The starting design was a 63-residue minibinder modelled against SixA, a phosphohistidine phosphatase from Gammaproteobacteria. All structures and changes in binding described here were computed, not measured in the laboratory.

Target sequence: MQIFVLRHGQAEPQQTTDEARNLTERGRAEVFSNIARSSVDLRELKEIWSSSLTRAQQTAHIVRDILSAQGSDILIKTTDLIAPESEPSILFESLQKANLPSVLLASHQPFVGKFLDLLCGKPLGTYSMDTSSLALVECEIVAAGCGELRWLRHVHGQ

Starting design: SEAKEEAKQYLDIAEDLMLAAKAMEKMGNKSPEAQALIEEIRQLALASSEEGKQIQKEDEEAQ

Folding the sequences together gives this model.
Amino acid sequence: MQIFVLRHGQAEPQQTTDEARNLTERGRAEVFSNIARSSVDLRELKEIWSSSLTRAQQTAHIVRDILSAQGSDILIKTTDLIAPESEPSILFESLQKANLPSVLLASHQPFVGKFLDLLCGKPLGTYSMDTSSLALVECEIVAAGCGELRWLRHVHGQ
Amino acid sequence: SEAKEEAKQYLDIAEDLMLAAKAMEKMGNKSPEAQALIEEIRQLALASSEEGKQIQKEDEEAQ
């Protein structure tokens, strides 16, 4: 199974609720940039799982729009299992049961860093994801320590 | 400097987005949805380029 882990783009400061924070113009540009650079890796993607937070939904829609323009038919599924404070081990069971060839997770820190650490068998705090960072993990079994990080791509820096 | 690094980040984004828009045009998808997306990417590239250049200008004036 290929698991793409995407942290949402840069978002505006809270003005009403945290849930309602929109991506900035720069946040949109950065998501577009990193996804376009990775489009070959994403060519077989069929399903995106997003948190319900506006910034994650907007990020997921950018991914779908790019891939749809390239001929992919993408389903976006909303789940609370990838909210910022969610426990990554609960997501492992859902991913295993879904039995998808690939999936992209549009989520947040601290969840995305903890998910990578736990799935790849690393100490907590090992992987850091900037906004719009994209990682690819491959695993036969979705369980702690069973994943192999293929790459982690930041928009800025390498 | 922080200003020089920030300007470079904006200019790099602009270059990446222009390359992406060009690649998508070469794919030949002429649907209104694909054309609107390509235009959005171009506008984001222009905005990023303008911001990067403005940061450079302000940094040079401050020296």

The binder laid two helices against a mostly helical face of SixA. From the first, Ile13 and Leu17 rested on the target around Ala29, with polar contacts from Gln9 and Asp16 on either side. From the second, Leu37, Glu40, Ile41 and Leu44 gathered around the target's Phe32. At one edge, the binder's Met27 and Asn29 reached the target's Gln70 and Ala69. This design was the first running best.

## Mutant 1: L17S

Predicted affinity fell sharply with L17S. In the binder's first helix, Leu17 had packed against the target's Ala29, Phe32 and Ser33, whereas the serine mutant had no reliable binding pose. A small polar side chain probably left this largely nonpolar patch uncovered.

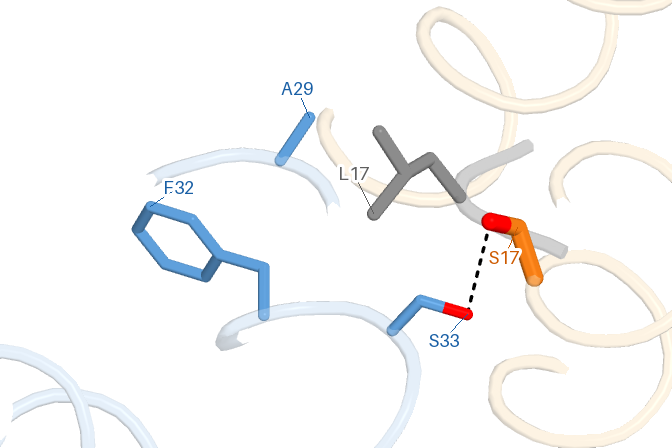
L17S beside the target's Ala29, Phe32 and Ser33, with the old side chain in gray, the new one in orange and target residues in blue. Only one of the repeated predictions is pictured each time, with dashes for its possible hydrogen bonds; the text follows the consensus of the predictions, so the two can differ.

## Mutant 2: Q9R, E40D, A47K

This triple mutant scored far below the running best and could not be placed with confidence. Gln9 had hydrogen-bonded to the target's Arg26, Glu40 had formed a salt bridge with its Arg28, and Ala47 had only grazed its Glu25. Arg9 may have repelled Arg26, or the shorter Asp40 may have missed its partner, but these effects were not separated.

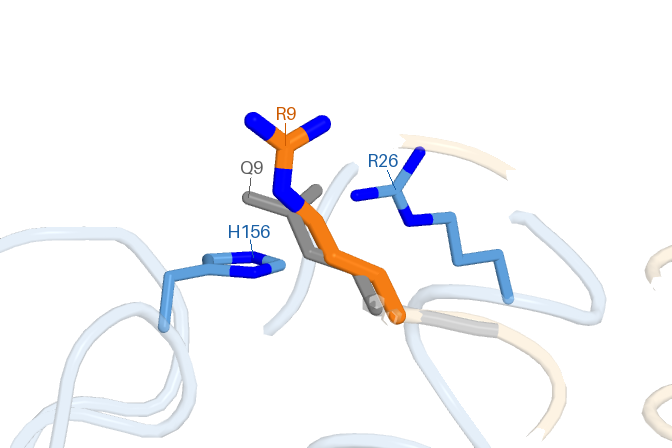
Q9R near the target's Arg26 and His156.

## Mutant 3: L17Q

L17Q underperformed badly in silico, leaving no dependable pose. Glutamine is much closer to leucine in size than serine is, so the patch at the target's Ala29 and Phe32 appeared to need nonpolar character as well as bulk.

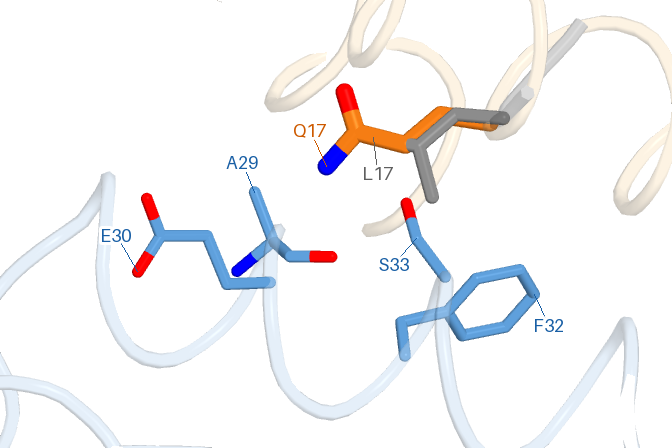
L17Q with the target's Ala29, Glu30, Phe32 and Ser33.

## Mutant 4: I13V, D16E, E40V

Together, I13V, D16E and E40V lowered predicted affinity steeply, and the binder's placement became uncertain. Ile13 had touched the target's Ala29, Glu30 and His156, while Asp16 had hydrogen-bonded to Ser33 and paired with Arg37. Shortening the first, lengthening the second or removing the charge of Glu40 could each have contributed.

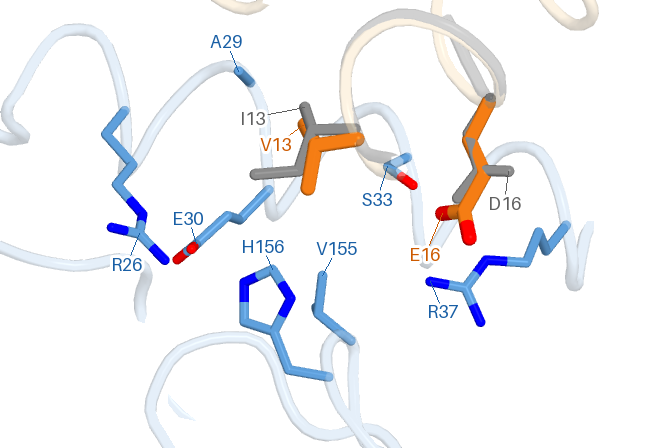
I13V and D16E laid onto the earlier pose, near the target's Ala29, Ser33, Arg37 and His156.

## Mutant 5: E40R

The charge reversal E40R scored far below the running best. Glu40, in the second helix, had paired with the target's Arg28 and leaned on Phe32, but no convincing complex emerged with arginine. Replacing an attraction with two neighbouring positive charges was the likely cause.

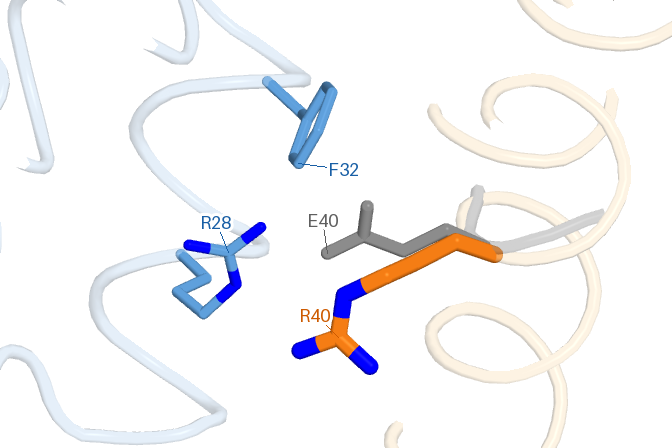
E40R laid onto the earlier pose, beside the target's Arg28 and Phe32.

## Mutant 6: Q9I, M27S, A47E

A large fall in predicted affinity followed Q9I, M27S and A47E. Ile9 still packed on the target's His156 but could not hydrogen-bond to Arg26. Ser27 gave up methionine's contact with Gln70, and Glu47 brought a like charge close to Glu25. Packing also shifted around the binder's Ile13, Leu17 and Met24. All three mutations were plausible liabilities.

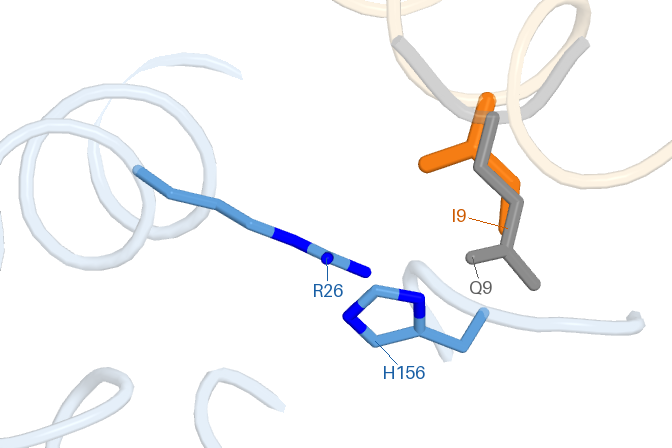
Q9I near the target's Arg26 and His156.

## Mutant 7: E6M

E6M underperformed by a wide margin in silico and gave no trustworthy pose. Glu6, early in the first helix, had only brushed the target's Arg26, so the contacts did not explain the result. A longer-range attraction to that arginine may have been lost.

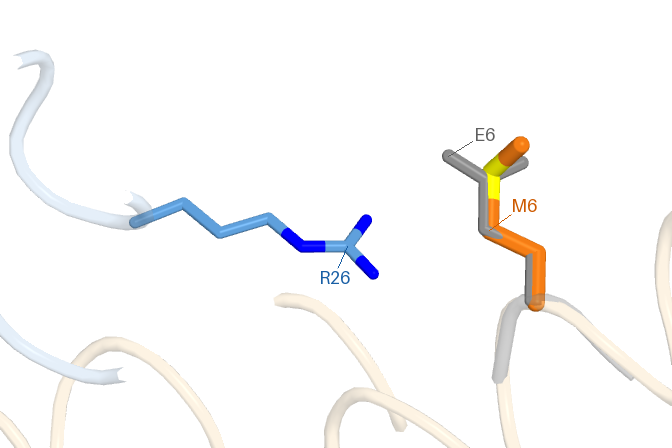
E6M laid onto the earlier pose, near the target's Arg26.

## Mutant 8: Q9L, I13F, L37Y

With Q9L, I13F and L37Y, the binder scored far below the running best and lacked a credible pose. Leu9 could not replace glutamine's hydrogen bond. Aromatic rings may also have crowded the sites where Ile13 had met the target's Ala29 and Leu37 had met its Phe32, Asp65 and Ile66.

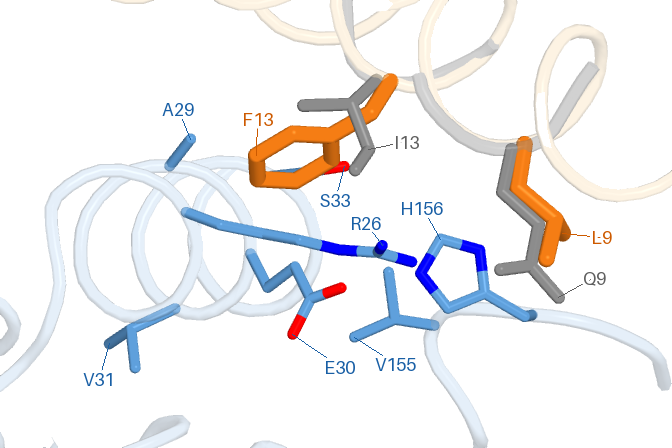
I13F and Q9L laid onto the earlier pose, around the target's Arg26, Ala29, Glu30 and His156.

## Mutant 9: M27R

Predicted affinity rose with M27R, which became the running best. At the end of the first helix, arginine packed against the target's Gln70 just as methionine had, so the contacts offered no clear explanation. A long side chain with a charged tip may have better suited this polar edge.

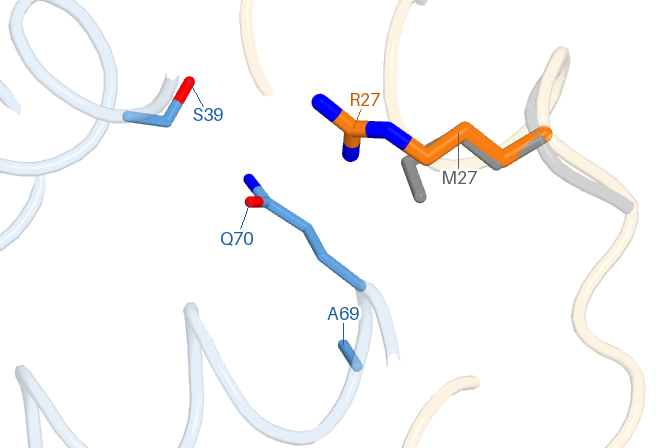
M27R with the target's Ser39, Ala69 and Gln70.

## Mutant 10: Q9S

Q9S scored below the new running best. Serine kept the hydrogen bond to the target's Arg26 but no longer packed against His156. Glutamine therefore seemed useful for its reach as well as its polar tip.

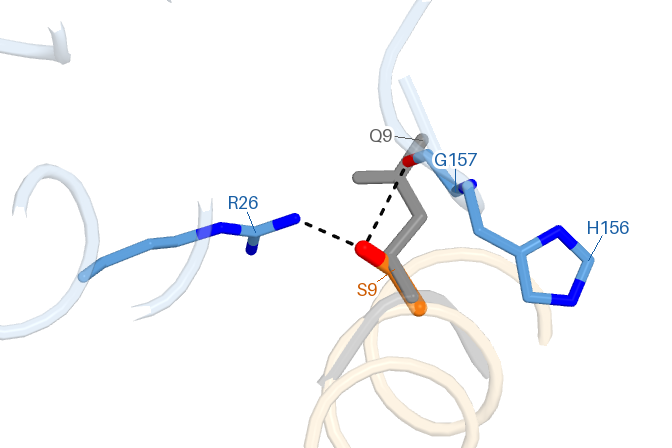
Q9S near the target's Arg26, His156 and Gly157.

## Mutant 11: D16I, R27M, E40D

Combining D16I, the reversion R27M and E40D cut predicted affinity heavily. The binder adopted a different pose, in which none of these residues held a steady target contact. The salt bridges to the target's Arg37 and Arg28 were both gone. Because Met27 had been compatible with the original pose, the mutations at the acidic positions were the likelier causes.

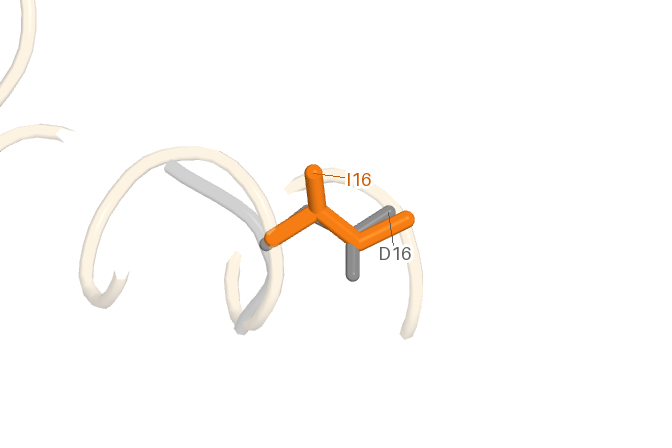
D16I, with the old binder laid onto the new pose and no target residue close enough to draw.

## Mutant 12: I13Y

I13Y underperformed severely in silico. Isoleucine had fitted among the target's Ala29, Glu30 and His156, whereas tyrosine yielded no well-defined complex. Its ring was probably too large for this space, consistent with the earlier mutant containing Phe13.

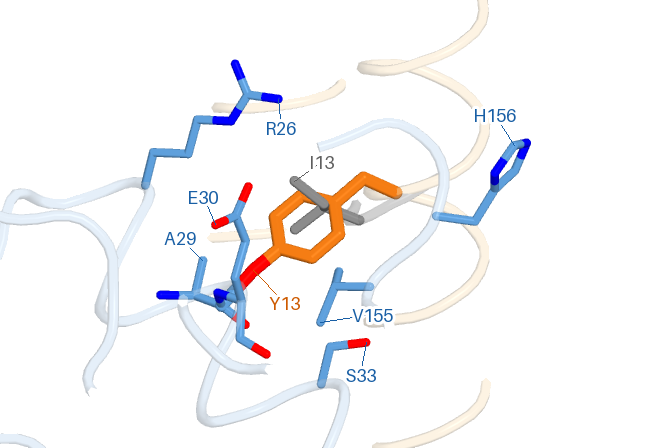
I13Y among the target's Arg26, Ala29, Glu30 and His156.

## Mutant 13: D16E, A34W, L37M

Predicted affinity dropped far with D16E, A34W and L37M, and the pose was unresolved. Ala34, in the second helix, had lain just within reach of the target's Ala69, where tryptophan may not have fitted. Glu16 and Met37 could also have disturbed the contacts with Arg37 and Phe32, respectively, despite their conservative chemistry.

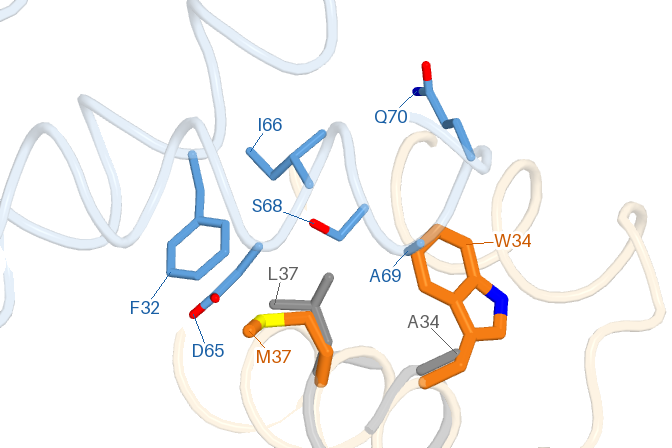
L37M and A34W laid onto the earlier pose, near the target's Phe32, Asp65, Ile66 and Ala69.

## Mutant 14: E6D, R27K, L37R

The mutant carrying E6D, R27K and L37R scored well below the running best, with no reliable placement. The first two mutations preserved charge near the target's Arg26 and Gln70. The third put a charge where leucine had covered Phe32 and Ile66, making it the leading suspect, although it was not tested alone.

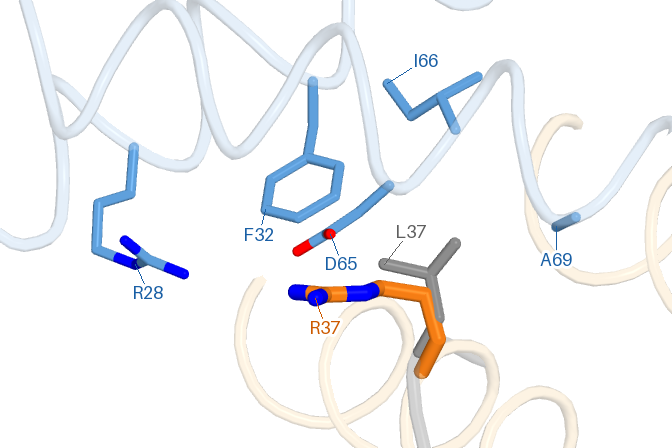
L37R laid onto the earlier pose, near the target's Arg28, Phe32, Asp65 and Ile66.

## Mutant 15: I41W

I41W caused a large fall in predicted affinity. Tryptophan retained isoleucine's contact with the target's Phe32 and added one with Ile66, while the binder's Met24 settled against Ala69 and Gln70. However, Leu17 lost the target's Ser33 and Leu44 lost its Arg28. The bulky ring apparently gained contact at the expense of the surrounding fit.

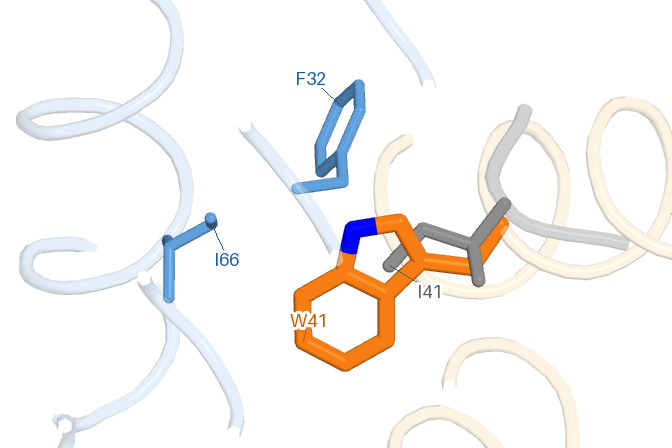
I41W against the target's Phe32 and Ile66.

## Mutant 16: Q9D, M24Q, R27N

Q9D, M24Q and R27N together underperformed greatly in silico. Asp9 formed a salt bridge with the target's Arg26, and Tyr10 gained a hydrogen bond to it, but both Asp9 and Ile13 lacked the former packing on His156. Gln24 and Asn27 only skimmed the region around Gln70. Asp16 also lost its salt bridge to Arg37, and Asn29 its hydrogen bond to the Ala69 backbone. These scattered losses seemed to outweigh the gains.

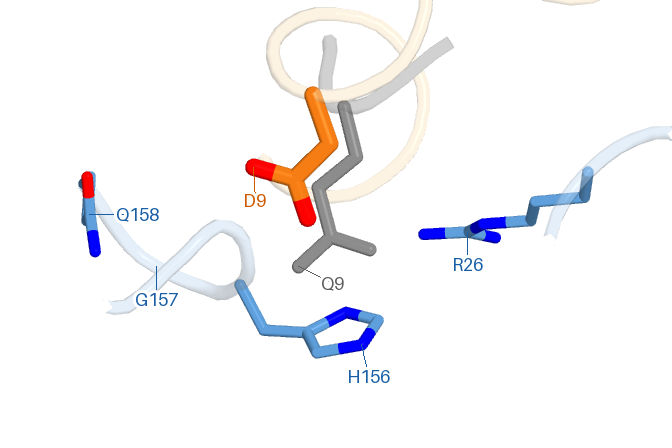
Q9D near the target's Arg26, His156, Gly157 and Gln158.

## Mutant 17: L17Y, A34R, E40R

L17Y, A34R and E40R scored far below the running best and produced no convincing pose. Tyr17 may have overfilled leucine's site by the target's Phe32, and Arg34 added bulk near Ala69. Since E40R alone had been very damaging in the starting design, little could be concluded about the other two.

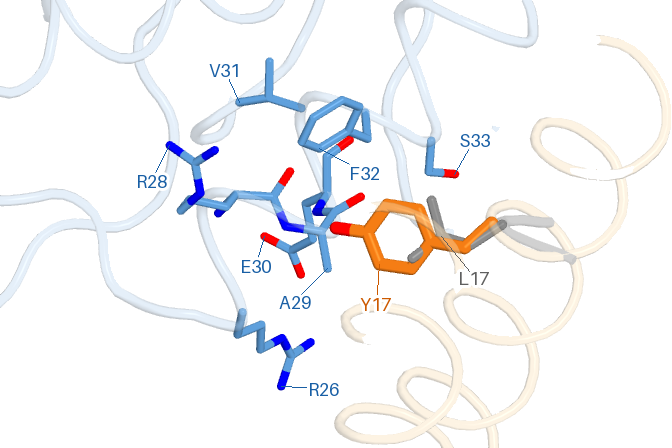
L17Y laid onto the earlier pose, near the target's Ala29, Phe32 and Ser33.

## Mutant 18: A20L, M24I, Q43R

A20L, M24I and Q43R outperformed the running best in silico and were carried forward with Arg27. In the first helix, Ala20 had scarcely reached the target's Ala36, whereas leucine packed on Phe32, Ala36 and Ile66. Ile24 made firmer contact with Ala69 than methionine had. In the second helix, Arg43 formed a salt bridge with Glu25, where glutamine had made no lasting contact.

Elsewhere, Tyr10 gained a hydrogen bond to the target's Arg26 and Asp16 packed against Ser33 and Arg37, although Ile13 lost Glu30 and Asn29 lost its bond to Ala69. Filling a nonpolar gap and adding a complementary charge could both have helped, but neither was isolated.

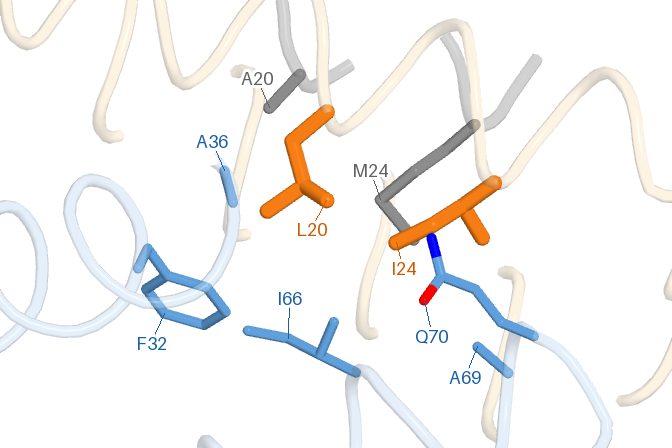
A20L and M24I with the target's Phe32, Ala36, Ile66, Ala69 and Gln70.

## Mutant 19: I24V

Predicted affinity was essentially unchanged by I24V, and Ile24 was retained. Valine only grazed the target's Ala69 and Gln70, while Ile13 regained contact with Glu30. Close packing at position 24 thus appeared dispensable, hinting that Leu20, Arg43 or both had mattered more.

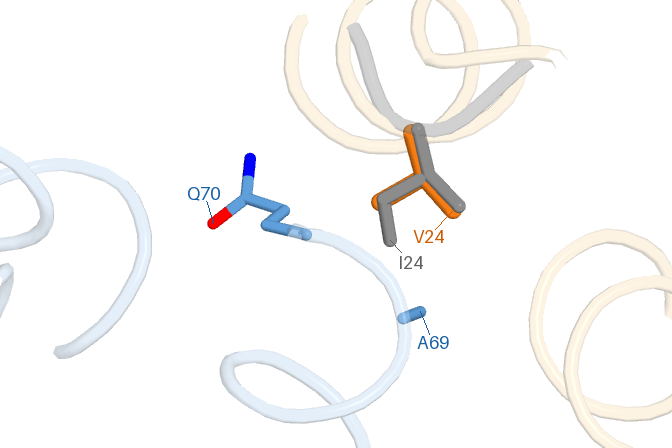
I24V beside the target's Ala69 and Gln70.

## The final design and the preferences of SixA

Mutant 18 was the best overall, differing from the start by A20L, M24I, M27R and Q43R. It scored far above the starting design and had a confidently predicted interface, in which Arg27 also hydrogen-bonded to the backbone of the target's Gln70.

Final design: SEAKEEAKQYLDIAEDLMLLAKAIEKRGNKSPEAQALIEEIRRLALASSEEGKQIQKEDEEAQ

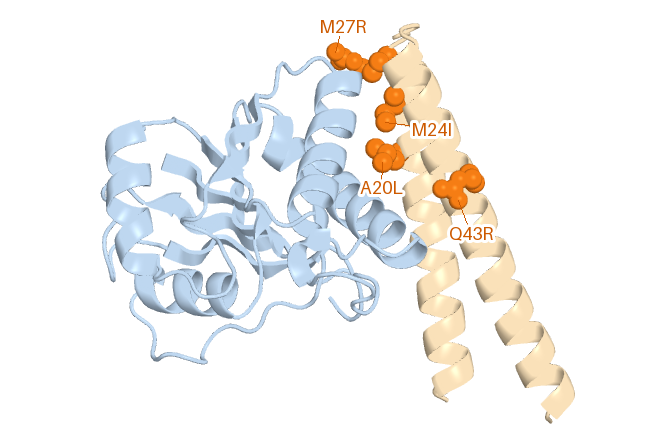
The final complex, with the target in pale blue, the binder in pale orange and side chains that differ from the start as orange spheres.

The predictions favored a core of medium-sized aliphatic side chains around the target's Ala29 and Phe32, supplied by the binder's Ile13, Leu17, Leu20, Leu37, Ile41 and Leu44. Polar replacements at position 17 and large aromatics at positions 13 and 41 were best avoided. The added bulk that accompanied an improvement went where an alanine had left room, at position 20.

Around this core, the predictions favored polar groups matched to the target: Gln9 reaching both Arg26 and His156, Asp16 facing Arg37, Glu40 facing Arg28 and Arg43 facing Glu25. The evidence for Asp16, Leu20, Leu37 and Arg43 came only from combined mutations, and Leu44 was never varied. At the edges, arginine was preferred to methionine at position 27, isoleucine and valine served about equally at position 24, and Glu6 was worth keeping despite its slight contact. A positive charge at position 40 was strongly disfavored, as were mutants that gained a local contact while loosening the fit elsewhere.